Researcher: What surface does this binder cover on its target, GPN-loop GTPase 2 from Piroplasmida?

The target sequence is: MVKFGQVVMGPPGSGKSTYCAGAKQLMNSLGRAAAIVNLDPQVTSFELPYTPDVDICELVDSSNVADTFELGPNASLLYAMDYLLANLDWLTDKITGLGDVYVLYDIPGQIELFTHHTALKDIIETLQRKHDHRLSGVNLIDSTLCADPFKYVAALLTSLSCQIFIQLPHVNVLSKLDLLSMFSKELAFNLEFYTSVSSLEELINFFKQSSSYRHNKRFEKFTAALCELIDDFNLVSFATLDVQNRSSMIKLIKLVDRATGYVSGPAFDDFDLDAYSDLDYRASYSDEEANEESPA

The starting design, an 88-residue minibinder, is: MSKQKAEAFLLLAKVLEQLAEQNEEIAERFMKRAEKLIAKYKKSKAEMAKTTKNSSKAEVQKAKQKVMKDFLEDLMKFLREFRKELRQ

Co-folded model of the target and the binder:
């Protein structure tokens, strides 16, 4: 009856489909039957790293929409989301037909779906209110974006905006941890500080380590003020993810389960974690954050 | 309020992304003006804390929301004006 699952979000290139593939594989191997729903109409099944259990491309053909209405890629995407909302029974019938499975919704990465266009939000709300879904948001951010202080803070603020917009329990994930060291050994060394950005000192230390010409007295004052502002809005910590690492995936899934209220099961609890560095990470929300302004 | 928060943070993120590609003079001008706005918000918070010291939890929450709403309106106005100065 109740469907537990995740809405997997993030900008293009953040690793959403790869995460979905790895998560389904891991869940199945540990006794949790899981299904992936592709909601990106612009990605053919050949391009996906998984075989979708439900595929929006079977409902709406993005290429035909673009040609018929002479639309660009973003407009075609928005049209496809409106079409899905208008034909939501198609989706819910497919989900019911899957039986008792954990569901991974692989969402298009375009930010327009989380700003002014409301179809995706309405779909998610309908799934929860009318179809007994209990979902958590998983928002992936490419960790290599952390190489620039402005891009890092922008990524944090974008994640917070998405969290506020969709109003789900939320886990924010710095993905592609394995690739970060290729861009900056200094940044890879300080990765733990990104997972606890609720600290003013940690953010300032990040900016000091960039050795950019922008690292001057004005920049330090601005970043200090911005960090205090971020703390007031209760920005959540990020979890880190290396999709190729089983322990990293299990830790993330356990955090998401806690946010959703899903009982992970004995197989997840019995898993003996590797001896590699246990990264300090925190879920995208805590009991303190859950008790604050949730009524929106 | 939640829609307003989401819109404000996204617009701030977009401006910060643009600043990553701007020269230091433009970035310093933005940072100086943003610091003033954040300082005004901090003063409003401090005054709210003093005037609600003996208030009920409901009254404190309402006052906190008012201060936050006023800040978000000021922030959105500033961000929109600054983007116009960048010749969008």
């Amino acid at each position: 009856m109740v469907k537990f699952g995740q809405v997997v979000m993030g900008p293009p290139g953040s690793g959403k489909s790869t995460y979905c593939a790895g998560a389904k594989q891991l869940m199945n191997s540990l006794g949790r039957a899981a299904a992936i729903v592709n909601l990106d109409p612009q990605v053919t099944s050949f391009e996906l790293p998984y075989t979708p259990d439900v595929d929006i491309c079977e409902l709406v053909d993005s290429s035909n929409v673009a040609d018929t209405f002479e639309l660009g890629p973003n407009a075609s995407l928005l049209y496809a989301m409106d079409y899905l909302l208008a034909n939501l029974d198609w989706l819910t019938d497919k989900i019911t037909g899957l039986g008792d499975v954990y569901v991974l919704y692989d969402i298009p990465g375009q930010i327009e779906l989380f700003t002014h266009h409301t179809a995706l939000k309405d779909i998610i709300e309908t799934l929860q209110r009318k179809h007994d879904h209990r979902l958590s948001g998983v928002n992936l951010i490419d960790s290599t974006l952390c190489a620039d202080p402005f891009k890092y803070v922008a990524a944090l603020l974008t994640s917070l905006s998405c969290q506020i917009f969709i109003q789900l329990p939320h886990v924010n994930v710095l993905s592609k941890l394995d690739l970060l060291s290729m861009f900056s050994k200094e940044l890879a060394f300080n990765l733990e500080f990104y997972t606890s950005v609720s600290s003013l000192e940690e953010l300032i230390n990040f900016f000091k380590q960039s050795s950019s010409y922008r690292h001057n007295k004005r920049f330090e004052k601005f970043t200090a003020a911005l960090c205090e502002l971020i703390d007031d809005f209760n920005l959540v910590s990020f979890a880190t993810l290396d999709v190729q690492n089983r322990s990293s995936m299990i830790k993330l899934i356990k955090l998401v389960d806690r946010a959703t209220g899903y009982v992970s099961g004995p197989a997840f609890d019995d898993f003996d974690l590797d001896a590699y560095s246990d990264l300090d990470y925190r879920a995208s929300y805590s009991d303190e954050e859950a008790n604050e302004e949730s009524p929106a | 309020m939640s829609k307003q928060k989401a819109e404000a943070f996204l617009l701030l993120a977009k401006v910060l992304e643009q600043l990553a590609e701007q020269n230091e003079e433009i970035a310093e001008r933005f940072m100086k003006r943003a610091e003033k706005l954040i300082a005004k918000y901090k003063k409003s918070k401090a005054e709210m804390a003093k005037t609600t010291k003996n208030s009920s939890k409901a009254e404190v929450q309402k006052a906190k929301q008012k201060v936050m709403k006023d800040f978000l309106e000021d922030l959105m106005k500033f961000l929109r004006e600054f983007r116009k100065e960048l010749r969008q």

Modeller: A mostly helical, hydrophobic patch bordered by charged residues, which three binder helices contact. All structures and binding effects here are computed estimates that experiments would have to confirm.

Researcher: In binder helix 2, Glu35 forms a salt bridge with target Arg218 and contacts Lys221 and Phe222. Would swapping glutamate 35 to aspartate loosen the grip?

Modeller: Yes, the predicted grip loosens. The shorter Asp35 keeps no steady contact, and the binder sits differently. Aspartate's poor fit in helices and the shifted pose may matter more than any one lost contact.

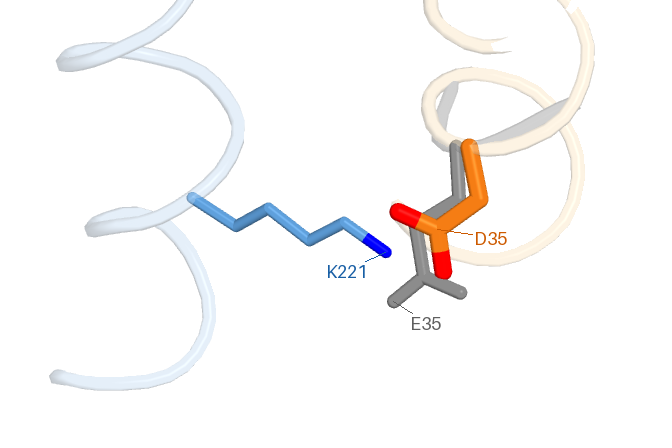
Glutamate 35 to aspartate, with the old binder overlaid on the new pose, the old side chain gray, the new orange and target Lys221 blue. Throughout, dashed lines are the polar contacts of just the one model drawn; some don't hold up in repeat predictions, and the text doesn't count them.

Researcher: In binder helix 3, Phe71 rests against target Leu229 and Phe233. Is binding up, down or flat after phenylalanine 71 to histidine?

Modeller: Down, in the prediction. His71 trades that packing for a hydrogen bond to the backbone of target Leu229, and contacts shift elsewhere. A polar ring probably suits these greasy neighbours less well.

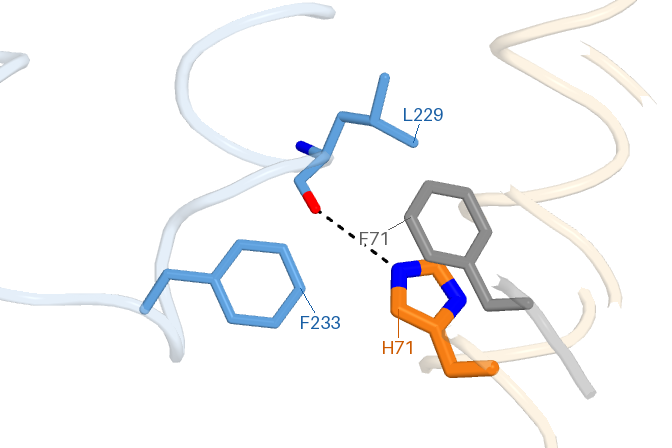
Phenylalanine 71 to histidine, beside target Leu229 and Phe233.

Researcher: Binder Lys42, in helix 2, pairs with target Glu228. Is lysine 42 to arginine bad news for binding?

Modeller: Neither good nor bad, as modelled, so the starting design remains the baseline. Arg42 keeps the salt bridge, which likely makes the two interchangeable.

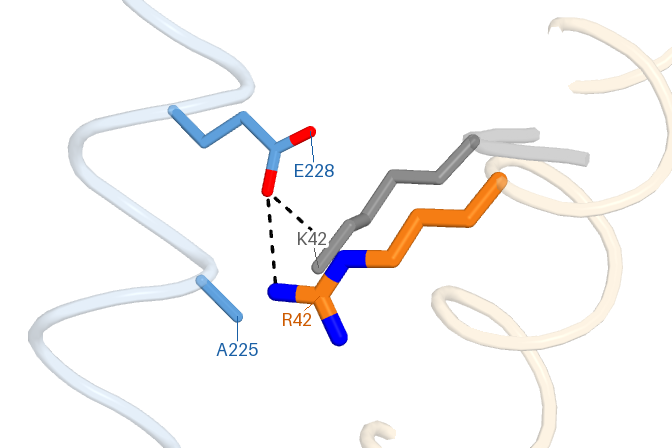
Lysine 42 to arginine, beside target Ala225 and Glu228.

Researcher: Take glutamine 22 to isoleucine with phenylalanine 71 to asparagine. The binder's loop residue Gln22 grazes target Arg214, while its Phe71 meets target Leu229 and Phe233. Is this variant a stronger or weaker candidate?

Modeller: Far weaker, by prediction. No reliable pose emerges, so there are no new contacts to read. Losing the hydrophobic ring at 71 is a plausible cause, given the histidine variant, but the two swaps cannot be separated.

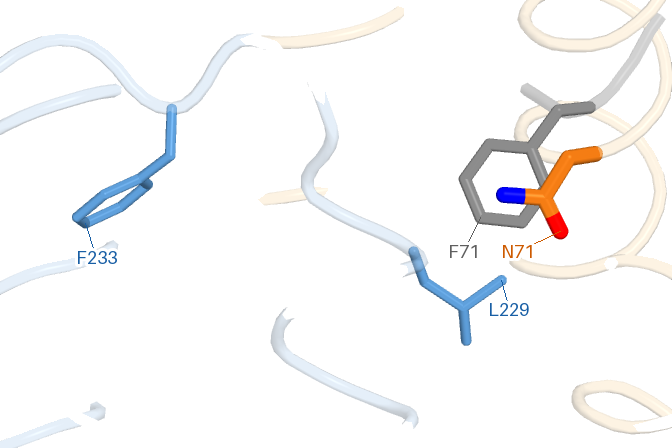
Phenylalanine 71 to asparagine, with target Leu229 and Phe233.

Researcher: What about lysine 32 to leucine with lysine 42 to phenylalanine, both in helix 2? Binder Lys32 lies against the similarly charged target Arg218, and binder Lys42 bridges to target Glu228. Is that an improvement over the baseline?

Modeller: Yes, a predicted improvement, and this variant becomes the baseline. Leu32 still touches target Arg218, while Phe42 spreads across target Glu228, Leu229 and Asp232. Relief of charge repulsion, broader packing or both may outweigh the lost salt bridge.

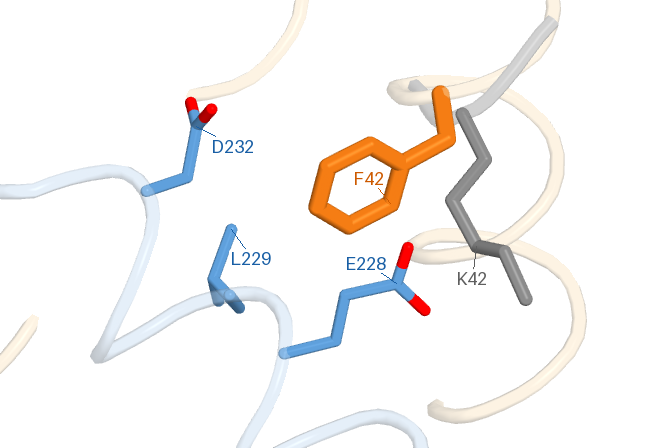
Lysine 42 to phenylalanine, beside target Glu228, Leu229 and Asp232.

Researcher: With binder Phe42 covering those residues, what's the likely effect of phenylalanine 42 to leucine?

Modeller: A loss in predicted binding, so Phe42 stays. Leu42 reaches only target Glu228, which suggests that the larger ring's reach to Leu229 and Asp232 is useful.

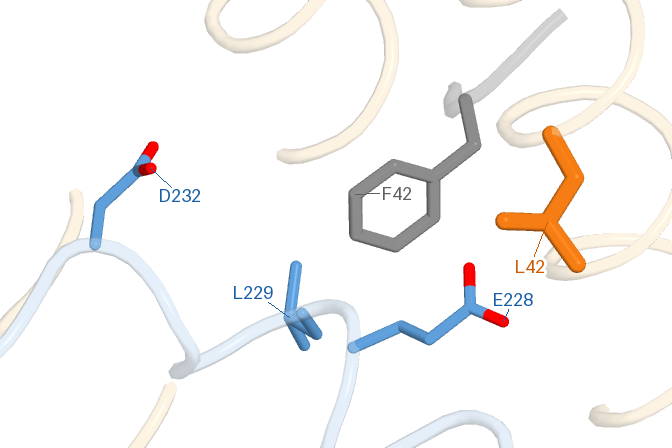
Phenylalanine 42 to leucine, beside target Glu228, Leu229 and Asp232.

Researcher: Binder Glu24, in helix 2, hydrogen-bonds to target Ser212 and leans on Tyr213. Would glutamate 24 to methionine loosen the grip?

Modeller: No, the modelled grip tightens, and the swap joins the baseline. Met24 gives up the hydrogen bond but stays against target Tyr213. A flexible, nonpolar side chain probably suits that aromatic ring better than a charged one.

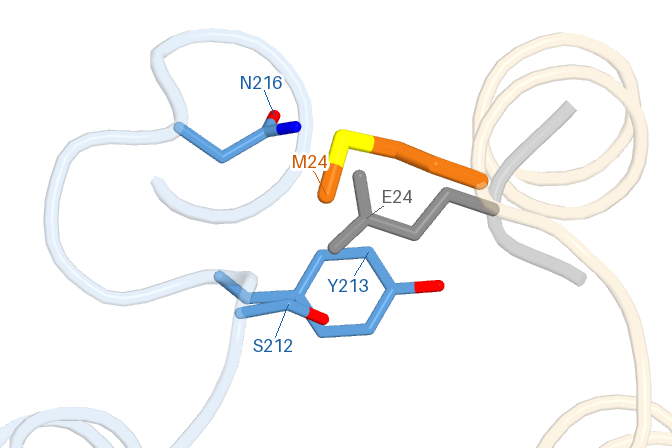
Glutamate 24 to methionine, beside target Ser212, Tyr213 and Asn216.

Researcher: In binder helix 1, Ala6 touches target Ser161 and Ile164, with a backbone hydrogen bond to that serine. Up, down or flat after alanine 6 to serine?

Modeller: Flat, as computed, so Ala6 stays. Ser6 keeps those contacts and adds hydrogen bonds to target Ser161, which may only repay the cost of taking its hydroxyl out of water.

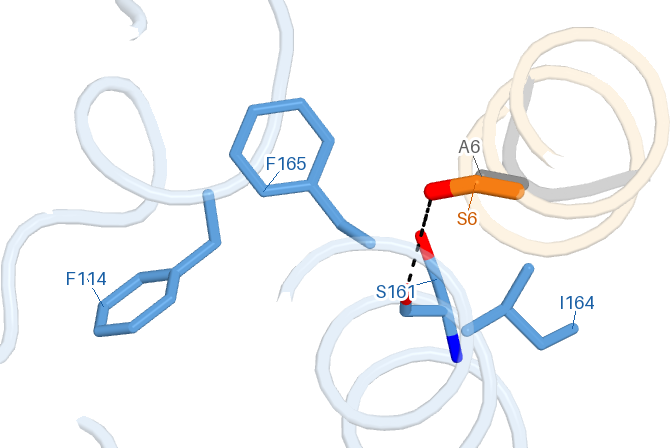
Alanine 6 to serine, beside target Phe114, Ser161, Ile164 and Phe165.

Researcher: Also in helix 1, binder Ala13 sits against target Ala154 and Leu157, and binder Glu17 touches that same alanine. Is alanine 13 to glutamate with glutamate 17 to arginine bad news?

Modeller: Yes, very bad news for predicted binding. Glu13 still meets target Ala154 and Leu157, while Arg17 only brushes Ala154. Pressing a charge onto nonpolar surface is probably costly, and arginine may repel nearby target Lys151, but neither swap is isolated.

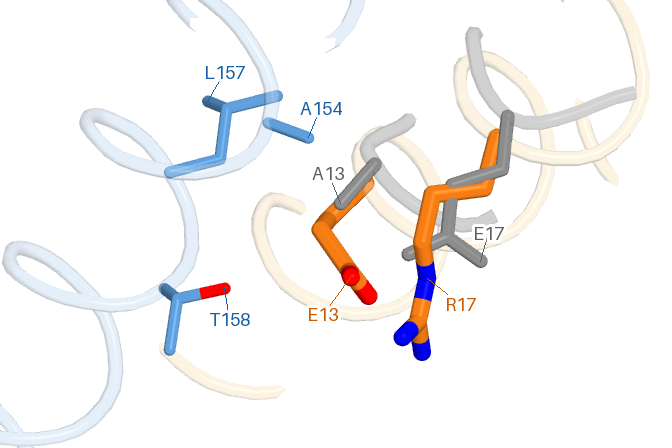
Alanine 13 to glutamate and glutamate 17 to arginine, beside target Ala154, Leu157 and Thr158.

Researcher: Binder Leu16, in helix 1, nestles among target Phe150, Val153, Ala154 and Phe222. Does leucine 16 to methionine make a stronger or weaker candidate?

Modeller: Neither; it seems equivalent in the prediction, and Leu16 stays. Met16 meets the same residues, so this pocket apparently accepts either hydrophobic side chain.

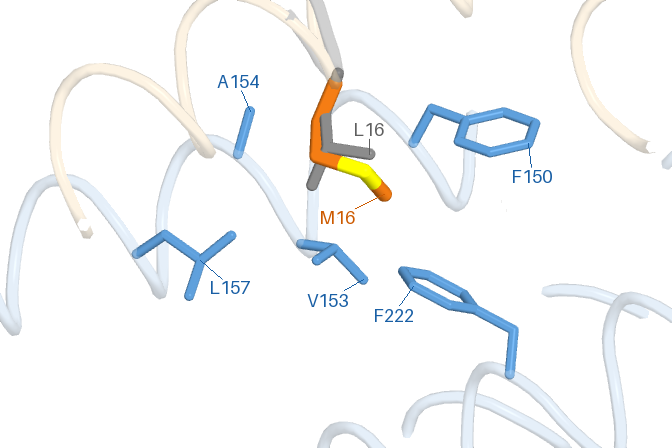
Leucine 16 to methionine among target Phe150, Val153, Ala154, Leu157 and Phe222, with the old binder overlaid on the new pose.

Researcher: Binder Glu21, in helix 1, has no lasting target contact. Does glutamate 21 to aspartate improve on the baseline?

Modeller: No, it is predicted to be on par and is not kept. Asp21 makes no lasting contact either, which probably explains the tie, although some packing drops away elsewhere.

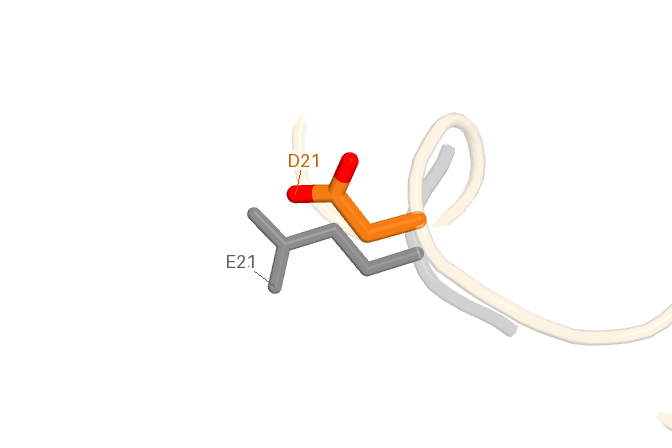
Glutamate 21 to aspartate, with the old binder overlaid on the new pose and no target residue close enough to draw.

Researcher: Binder Glu17 rests on target Ala154. What's the likely effect of glutamate 17 to aspartate?

Modeller: No real change in expected binding, so the baseline holds. Asp17 forms a salt bridge with target Lys151, perhaps offset by packing lost at binder Phe9 and Leu16.

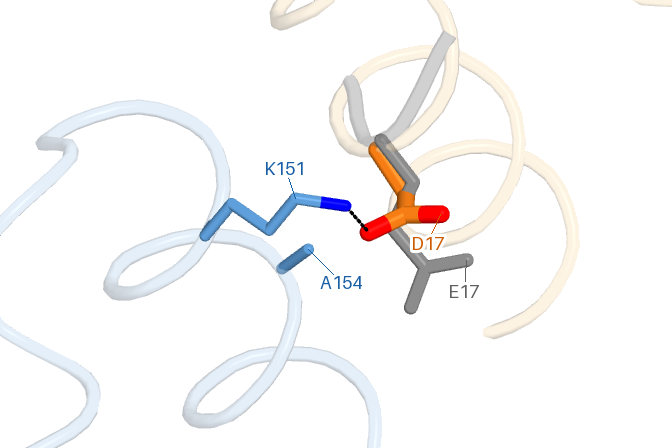
Glutamate 17 to aspartate, beside target Lys151 and Ala154.

Researcher: In the baseline, binder Glu35 bridges to target Arg218 and touches Lys221. Would glutamate 35 to serine loosen the grip?

Modeller: No, the predicted grip stays about the same, and Glu35 remains. Ser35 only skims target Lys221 and Phe222, so the salt bridge looks dispensable here. Its loss alone is therefore a doubtful explanation for the earlier Asp35 result.

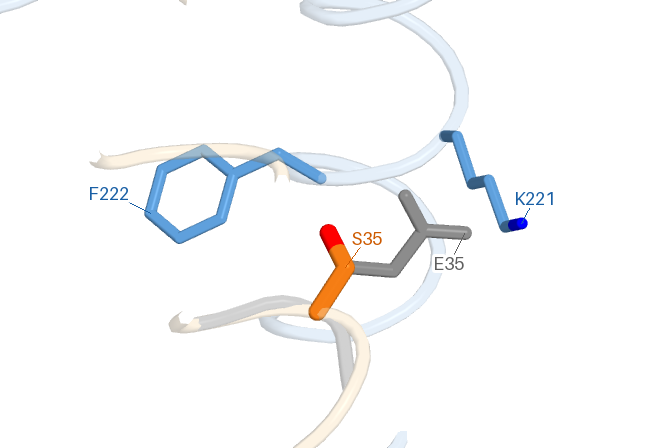
Glutamate 35 to serine beside target Lys221 and Phe222, with the old binder overlaid on the new pose.

Researcher: Consider serine 2 to proline with alanine 6 to serine. In binder helix 1, Ser2 grazes target Ile164 and Gln167, while binder Ala6 meets target Ser161 and Ile164. Up, down or flat?

Modeller: Flat, by prediction, and neither swap is kept. Pro2 is just as peripheral, and Ser6 again adds hydrogen bonds to target Ser161 without evident benefit. Proline is probably tolerated because it sits at the start of the helix.

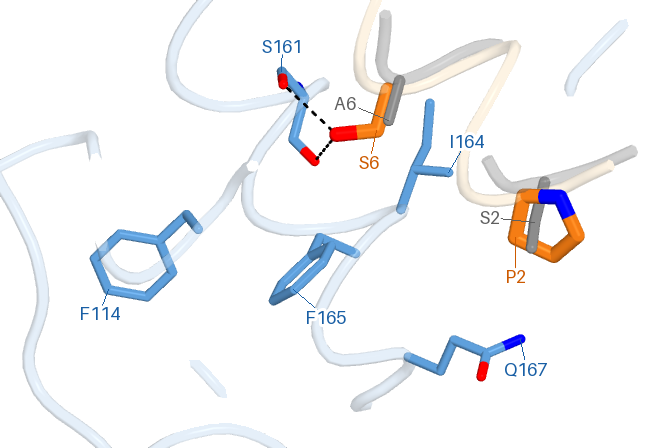
Serine 2 to proline and alanine 6 to serine, beside target Phe114, Ser161, Ile164, Phe165 and Gln167.

Researcher: Which design comes out best?

Modeller: The one carrying lysine 32 to leucine, lysine 42 to phenylalanine and glutamate 24 to methionine. It is predicted to bind far better than the start, with a confidently modelled interface.

Its sequence is: MSKQKAEAFLLLAKVLEQLAEQNMEIAERFMLRAEKLIAKYFKSKAEMAKTTKNSSKAEVQKAKQKVMKDFLEDLMKFLREFRKELRQ

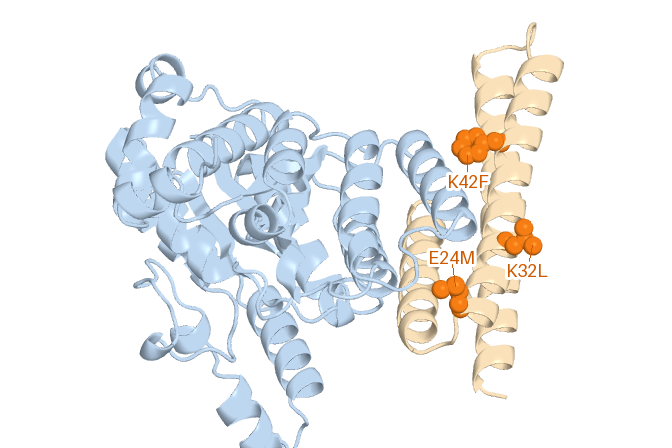
The whole final complex, with the target pale blue, the binder pale orange and the changed side chains Met24, Leu32 and Phe42 as orange spheres.

Researcher: What does this target want from a binder?

Modeller: The predictions favor a broad hydrophobic face. Binder Phe9, Ala13 and Leu16 cover the target stretch from Phe150 to Ile164, binder Met31 meets target Phe150 and Phe222, and binder Ile38 and Phe71 meet target Leu229. Position 16 accepts leucine or methionine, while the case for 9, 31 and 38 rests on contacts alone.

Around that core, they favor methionine at 24 against target Tyr213, and leucine at 32 beside target Arg218 together with phenylalanine at 42. Extra hydrogen bonds at 6 or a salt bridge at 17 bring no clear gain. They disfavor polar replacements at 71, shrinking Phe42 to leucine, aspartate at 35, and glutamate at 13 combined with arginine at 17.